The target is the core-binding (CB) domain-containing protein from Carnobacterium maltaromaticum: MFNNDECVNLYIVYLKTKNLSSKTIVKRKSTLKRYLFFVKRVYINKNQKREYLEYLLLACKKNTVMSYVIDLRNFYDVLINFYDFKLENHFKEINMKTGFRNVEFFYKEEIEKILLDMEQSKNVTMFQRFIFELWLFVKCCG

The starting design is a 64-residue minibinder: MSRISPDELVRIIARLARPYSPEDVRQFLREFREAARRSPDGRRRRALRAIARALLEVLRRAAS

Co-folded model of the target and the binder:
Amino acid sequence: MFNNDECVNLYIVYLKTKNLSSKTIVKRKSTLKRYLFFVKRVYINKNQKREYLEYLLLACKKNTVMSYVIDLRNFYDVLINFYDFKLENHFKEINMKTGFRNVEFFYKEEIEKILLDMEQSKNVTMFQRFIFELWLFVKCCG
Amino acid sequence: MSRISPDELVRIIARLARPYSPEDVRQFLREFREAARRSPDGRRRRALRAIARALLEVLRRAAS
Repeated sequence: MFNNDECVNLYIVYLKTKNLSSKTIVKRKSTLKRYLFFVKRVYINKNQKREYLEYLLLACKKNTVMSYVIDLRNFYDVLINFYDFKLENHFKEINMKTGFRNVEFFYKEEIEKILLDMEQSKNVTMFQRFIFELWLFVKCCG
Repeated sequence: MSRISPDELVRIIARLARPYSPEDVRQFLREFREAARRSPDGRRRRALRAIARALLEVLRRAAS
């Protein structure tokens, strides 16, 4: 079984055979090292994939997250198809059209702050009543 | 530290929206969309759009 560094090295060897620029190879290597630091191993399950995507969506714009997903997809495709690794490519089915809906989340405190900032009336309005009810539900209900 | 998913927002908003007419819910939808459009912060904008999508989902379910 290959360790993380060995898998990265196999991938870099493959990329060099494809005449990619050194700048591109460095970028892809950086993407892999960040990823492997987070998930700890190449053989992941779909929960670990979900957790990493959640992390990326908190830290990065969606276009940047998709760029990382494309790089990771290519990495796993190379391991599976060129090096005959027995594993699943969990990044294969992800695209921009869905917008990562299944992995997005918010902290309750984020939502609470937004709703408080939106509340402005000295007179009760129907919209501000709805805002207050939503804020209260988010604050008090799990 | 509690998290809320978009699916949880749909459930919460569906419950809270029940006493409101579809016209009222459409007004709420417009208000959240406008707030998102004006927001300079990407995290804030995404949260506001998630609330708007939940309101839109309520309207779609009522129309079925």

The site is mostly helical. It includes the target's hydrophobic F106, M126, F127, F130, L134 and F137, along with charged residues such as E104, E110 and E133. Every structure and change in binding here is computed, not measured. Each mutant is compared with the reference, the best design up to that point.

## Positions 13 and 27

Should I prioritize I to V at position 13 with Q to F at position 27? Yes, predicted binding rises sharply, and this becomes the reference. The binder's V13 still touches target L134 but lets go of F130. Where Q27 had no steady partner, F27 lies against target V124, M126 and F127. Covering that greasy patch plausibly drives the gain, though the substitutions aren't tested separately.

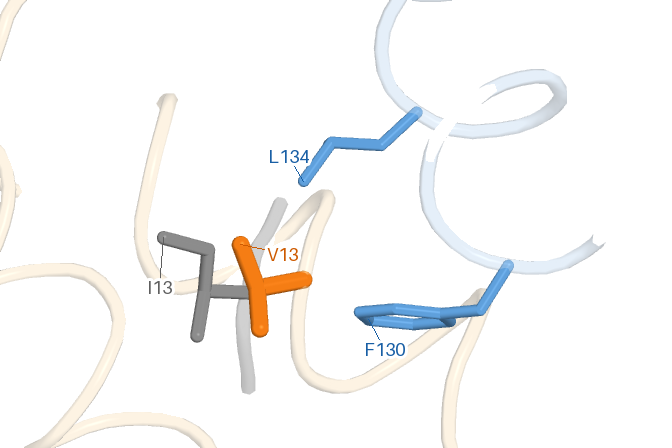
I to V at position 13 near target F130 and L134, with the old side chain gray, the new one orange and target residues blue. These views use one predicted model apiece and draw its polar contacts as dashes; the text follows the consensus of the predictions, so the two can differ.

## Positions 27 and 46

Does F to E at position 27 with R to E at position 46 gain or lose predicted affinity? It loses a great deal, and the model finds no convincing pose. The binder's F27 covered hydrophobic surface and its R46 rested on target F106. Glutamate's short, acidic side chain probably suits neither spot.

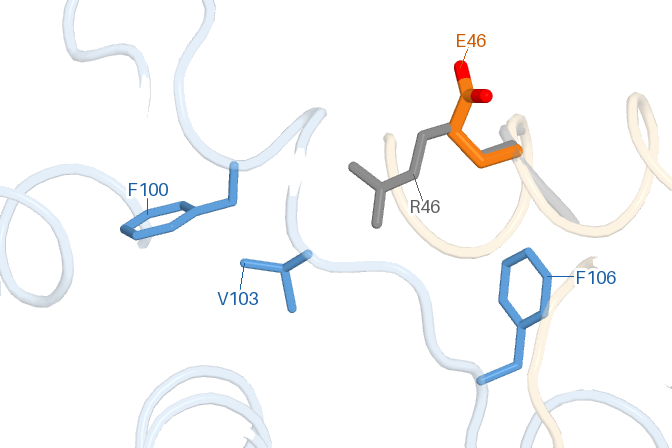
R to E at position 46, overlaid on the earlier pose, with target F100, V103 and F106.

## Position 2

Is it correct that S to R at position 2 outperforms the reference? No, predicted binding is on par. Both residues hydrogen-bond to target K108 backbone to backbone, which may explain why the side chain matters little, even with arginine's charge near that lysine.

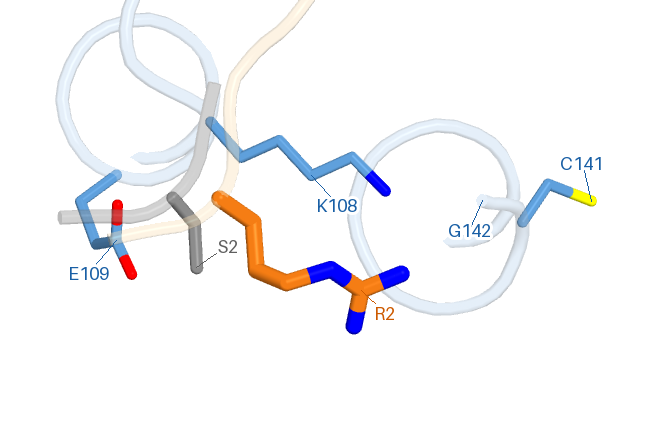
S to R at position 2, with target K108, E109, C141 and G142.

## Position 10

Is V to S at position 10 worth prioritizing? Not particularly, as predicted binding is about the same. Neither side chain makes steady contact with the target, so there is presumably little to lose.

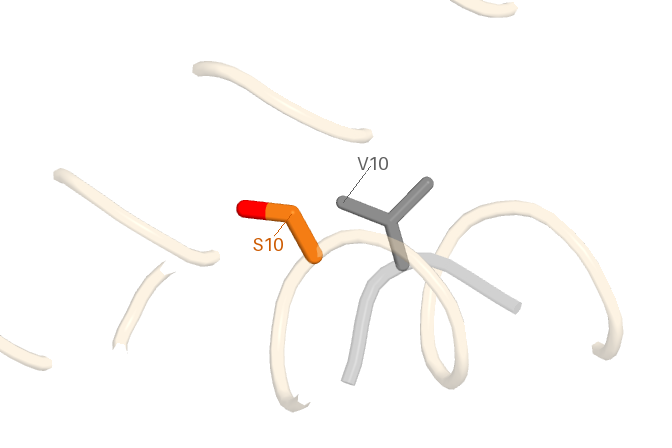
V to S at position 10, with no target residue close enough to draw.

## Positions 6, 15 and 47

What happens to affinity with P to A at position 6, R to Y at position 15 and A to E at position 47? It is predicted to plunge, with no reliable pose. The binder's P6 and A47 both sat against target F106, while R15 only grazed F137. Forcing a charge against F106 is a likely culprit, but any of the substitutions could contribute.

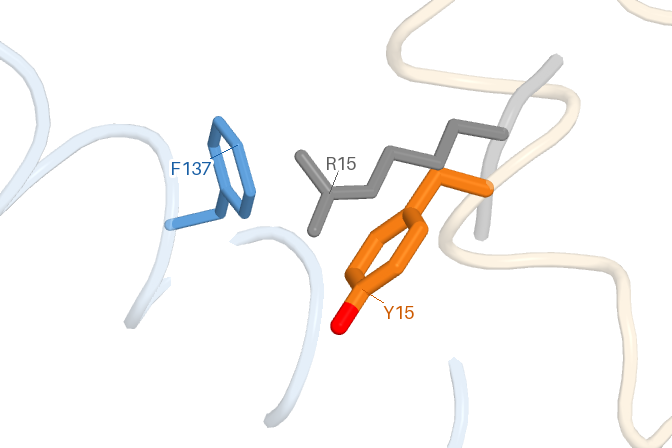
R to Y at position 15, overlaid on the earlier pose, with target F137.

## Positions 9, 20 and 24

Does combining L to V at position 9, Y to N at position 20 and D to E at position 24 beat the reference? No, it is predicted to underperform. The binder's L9 touched target F106 and I111, whereas V9 hardly reaches F106. Binder N20 only brushes target F130 and loses tyrosine's hydrogen bonds to that residue's backbone and to E133. Position 24 keeps its contact with target M126, so the shortened side chains are the likelier cause.

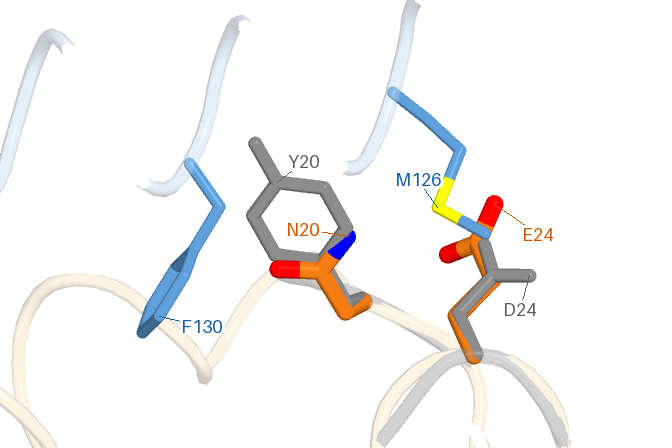
Y to N at position 20 and D to E at position 24, with target M126 and F130 and the old binder overlaid on the new pose.

## Positions 1, 15 and 28

Should I favor M to S at position 1, R to H at position 15 and F to I at position 28? Yes, predicted binding rises, and this is the new reference. The binder's S1 gives up methionine's contacts with target L58 and Y107, H15 grazes F137 as arginine did, and I28 meets M126, F127 and F130 as phenylalanine did. Binder Y20 regains contact with target M126, but the contacts don't clearly explain the gain.

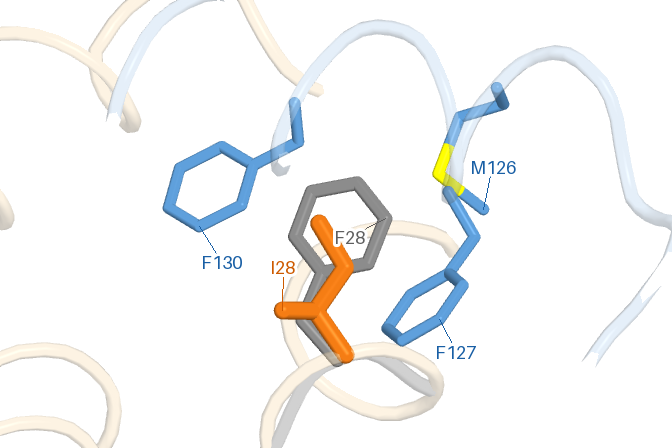
F to I at position 28, with target M126, F127 and F130 and the old binder overlaid on the new pose.

## Positions 4, 9 and 43

Is affinity gained or lost with I to F at position 4, L to Q at position 9 and R to N at position 43? Much is predicted to be lost, and no dependable pose emerges. The binder's I4 and L9 both leaned on target F106, where extra bulk or polarity may fit poorly. Asparagine also cannot replace binder R43's salt bridge with target E110.

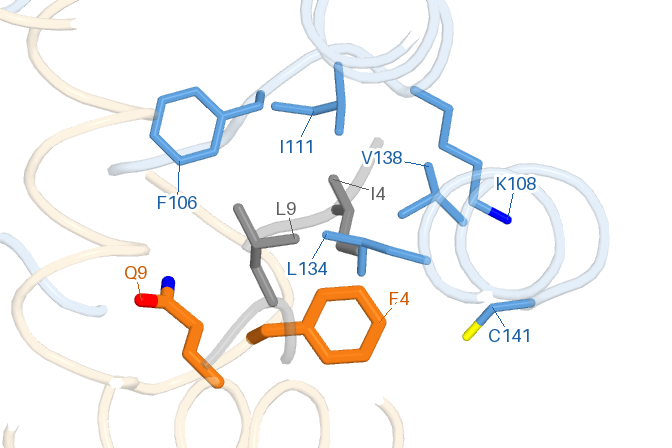
I to F at position 4 and L to Q at position 9, overlaid on the earlier pose, with target F106, K108, I111, L134, V138 and C141.

## Positions 31, 35 and 43

Do E to S at position 31, A to M at position 35 and R to N at position 43 together outperform the reference? No, predicted binding is far weaker, and the pose is uncertain. Serine may be too short for binder E31's contacts with target K122 and F127, and methionine may crowd target M118, which A35 touched. The arginine that paired with target E110 is gone again, so the blame can't be assigned.

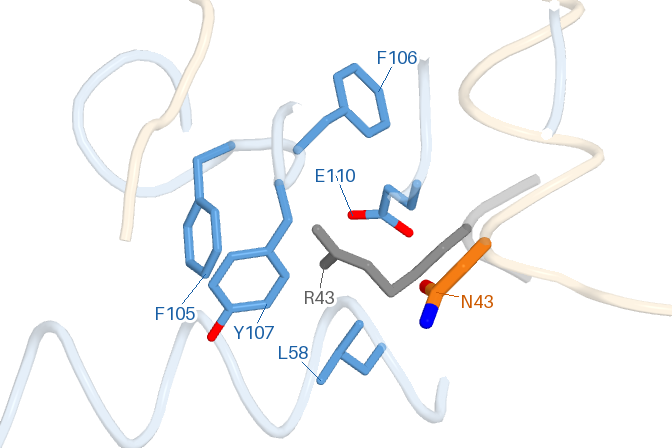
R to N at position 43, overlaid on the earlier pose, with target L58, F105, F106, Y107 and E110.

## Positions 6, 27 and 28

Should I make the mutant with P to L at position 6, F to Q at position 27 and I to F at position 28? No, predicted binding falls steeply. The binder's L6 adds contact with target R101 and a backbone hydrogen bond to E104, and F28 keeps isoleucine's partners. But binder Q27 leaves target V124, M126 and F127, which again suggests that the ring at 27 matters.

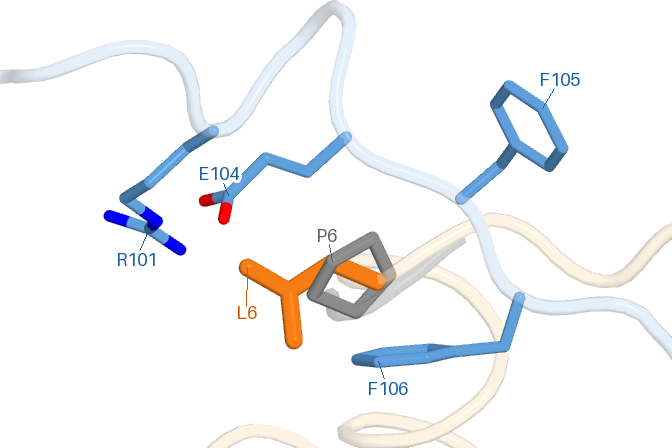
P to L at position 6, with target R101, E104, F105 and F106.

## Positions 20 and 43

Which way does affinity move with Y to E at position 20 and R to P at position 43? The prediction is far lower, with no trustworthy pose. The binder's Y20 lay on target M126 and F130 and hydrogen-bonded to R129 and E133, and glutamate could repel E133. Proline removes the salt bridge to target E110 and may distort the binder's third helix.

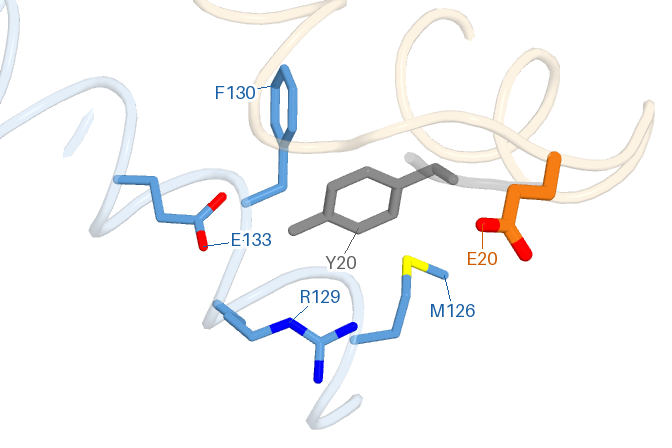
Y to E at position 20, overlaid on the earlier pose, with target M126, R129, F130 and E133.

## Position 31

Does E to Q at position 31 improve on the reference? No, it is predicted to perform about equally. Glutamine touches target K122 and F127 just as glutamate does, so the negative charge seems dispensable.

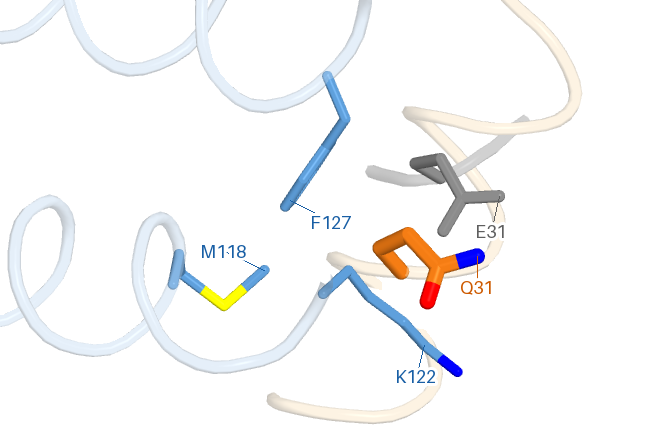
E to Q at position 31, with target M118, K122 and F127.

## Position 9

Does L to D at position 9 deserve priority? No, predicted binding collapses, and the model cannot place the binder with confidence. Leucine nestled against target F106 and I111, where burying aspartate's charge is probably costly. This lone substitution supports the suspicion raised by the valine and glutamine mutants, that the spot needs a sizeable hydrophobic side chain.

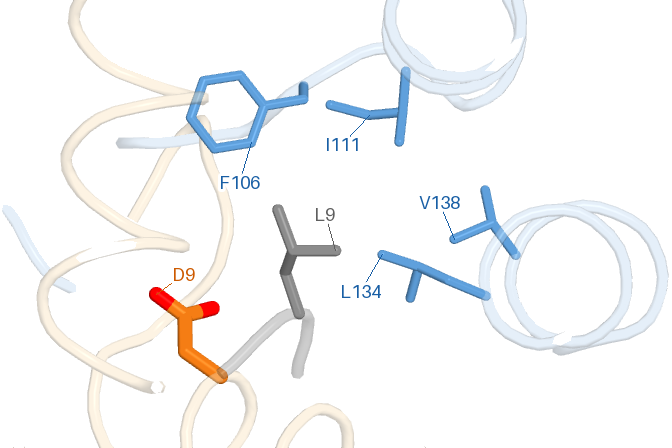
L to D at position 9, overlaid on the earlier pose, with target F106, I111, L134 and V138.

## Another substitution at position 31

Does E to L at position 31 gain or lose affinity? It is predicted to lose a lot. Leucine still touches target K122 and F127, but the binder's F27 loses contact with F127. Since glutamine is tolerated, the position may need a long, polar-tipped side chain, and branched leucine may disturb the neighboring ring.

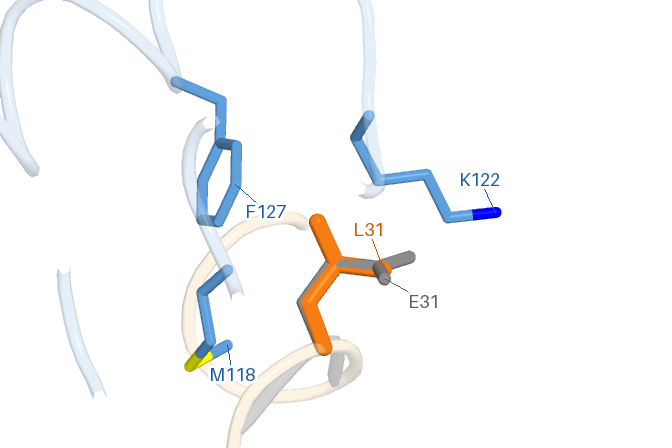
E to L at position 31, with target M118, K122 and F127 and the old binder overlaid on the new pose.

## Positions 12, 13 and 46

Is the reference outperformed by I to Y at position 12, V to M at position 13 and R to I at position 46? No, predicted binding is much weaker. The binder's Y12 reaches beyond target F137 to V138 and G142, and M13 adds F130, while I46 loses arginine's hydrogen bond to target L57's backbone. Meanwhile binder I4 and P6 come off target F106, and L9 off I111. The bulkier residues may be levering that end of the binder away.

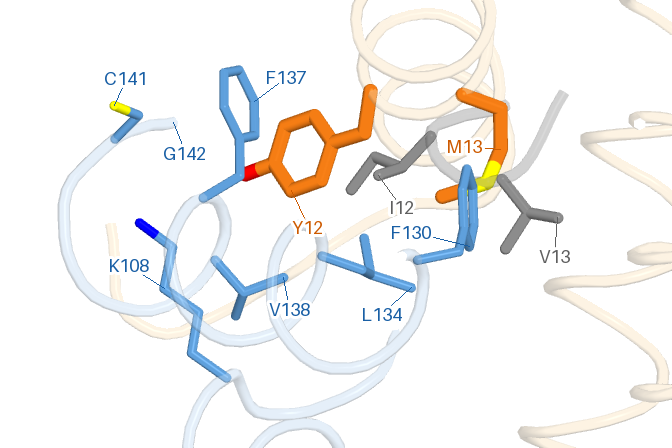
I to Y at position 12 and V to M at position 13, with target K108, F130, L134, F137, V138, C141 and G142.

## Position 8

Should I prioritize E to Q at position 8? There is no particular reason to, since predicted binding is essentially unchanged. Neither residue holds a steady contact with the target.

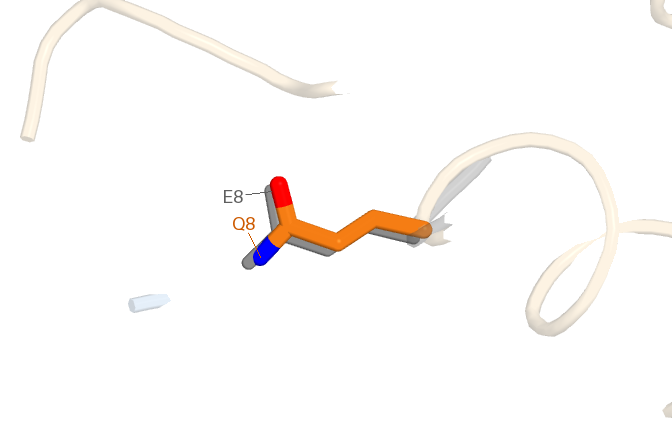
E to Q at position 8, with no target residue close enough to draw.

## Position 50

Does A to V at position 50 raise or lower affinity? It raises predicted affinity and becomes the reference. Alanine had no steady contact, whereas valine reaches target F106, probably filling a small gap beside the ring. Elsewhere, binder I4 picks up target V138 and C141, and L16 picks up F130, though L9 loses I111.

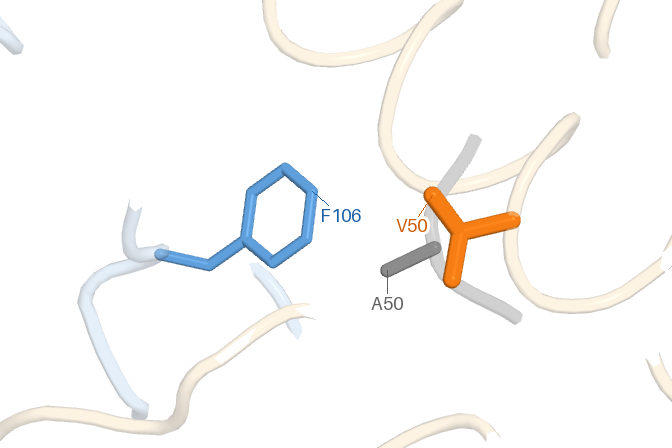
A to V at position 50, with target F106.

## Position 8 again

With the binder's V50 in place, does E to Q at position 8 outperform the reference? No, the prediction is on par. Either residue just skims target C141. Binder I4 and I12 lose contact with that cysteine, and H15 with target F137, at no evident cost.

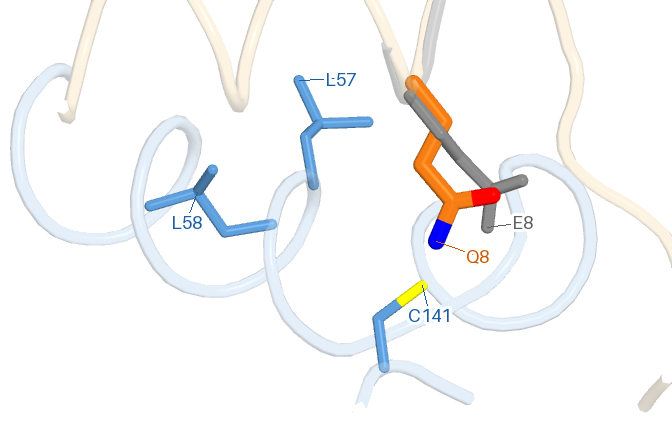
E to Q at position 8, with target L57, L58 and C141 and the old binder overlaid on the new pose.

## What this target wants

The best design carries S1, V13, H15, F27, I28 and V50, and is predicted to bind far better than the start: SSRISPDELVRIVAHLARPYSPEDVRFILREFREAARRSPDGRRRRALRVIARALLEVLRRAAS

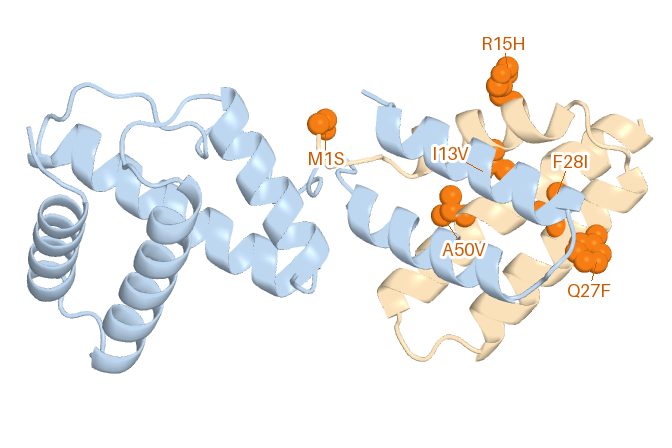
The final complex, with the target pale blue, the binder pale orange and side chains changed from the start as orange spheres.

The predictions favor close hydrophobic packing around target F106, supplied by the binder's I4, P6, L9, A47 and V50. Single substitutions give the clearest evidence, with valine beating alanine at 50 and leucine far ahead of aspartate at 9.

Along the target's M126 to F137 stretch, they favor the binder's aromatic F27 and Y20, backed by V13, L16 and I28. They also favor keeping binder R43, which pairs with target E110, and R46, which pairs with E104 in the final model. Support for all these comes from contacts or combined substitutions, so it is less certain. Binder position 31 does best with glutamate or glutamine, while 2, 8 and 10 tolerate the changes tried.

The things to avoid, by these predictions, are charged or polar replacements at binder positions 9 and 27, leucine at 31, and probably added bulk at 12 and 13, even when it creates new contacts.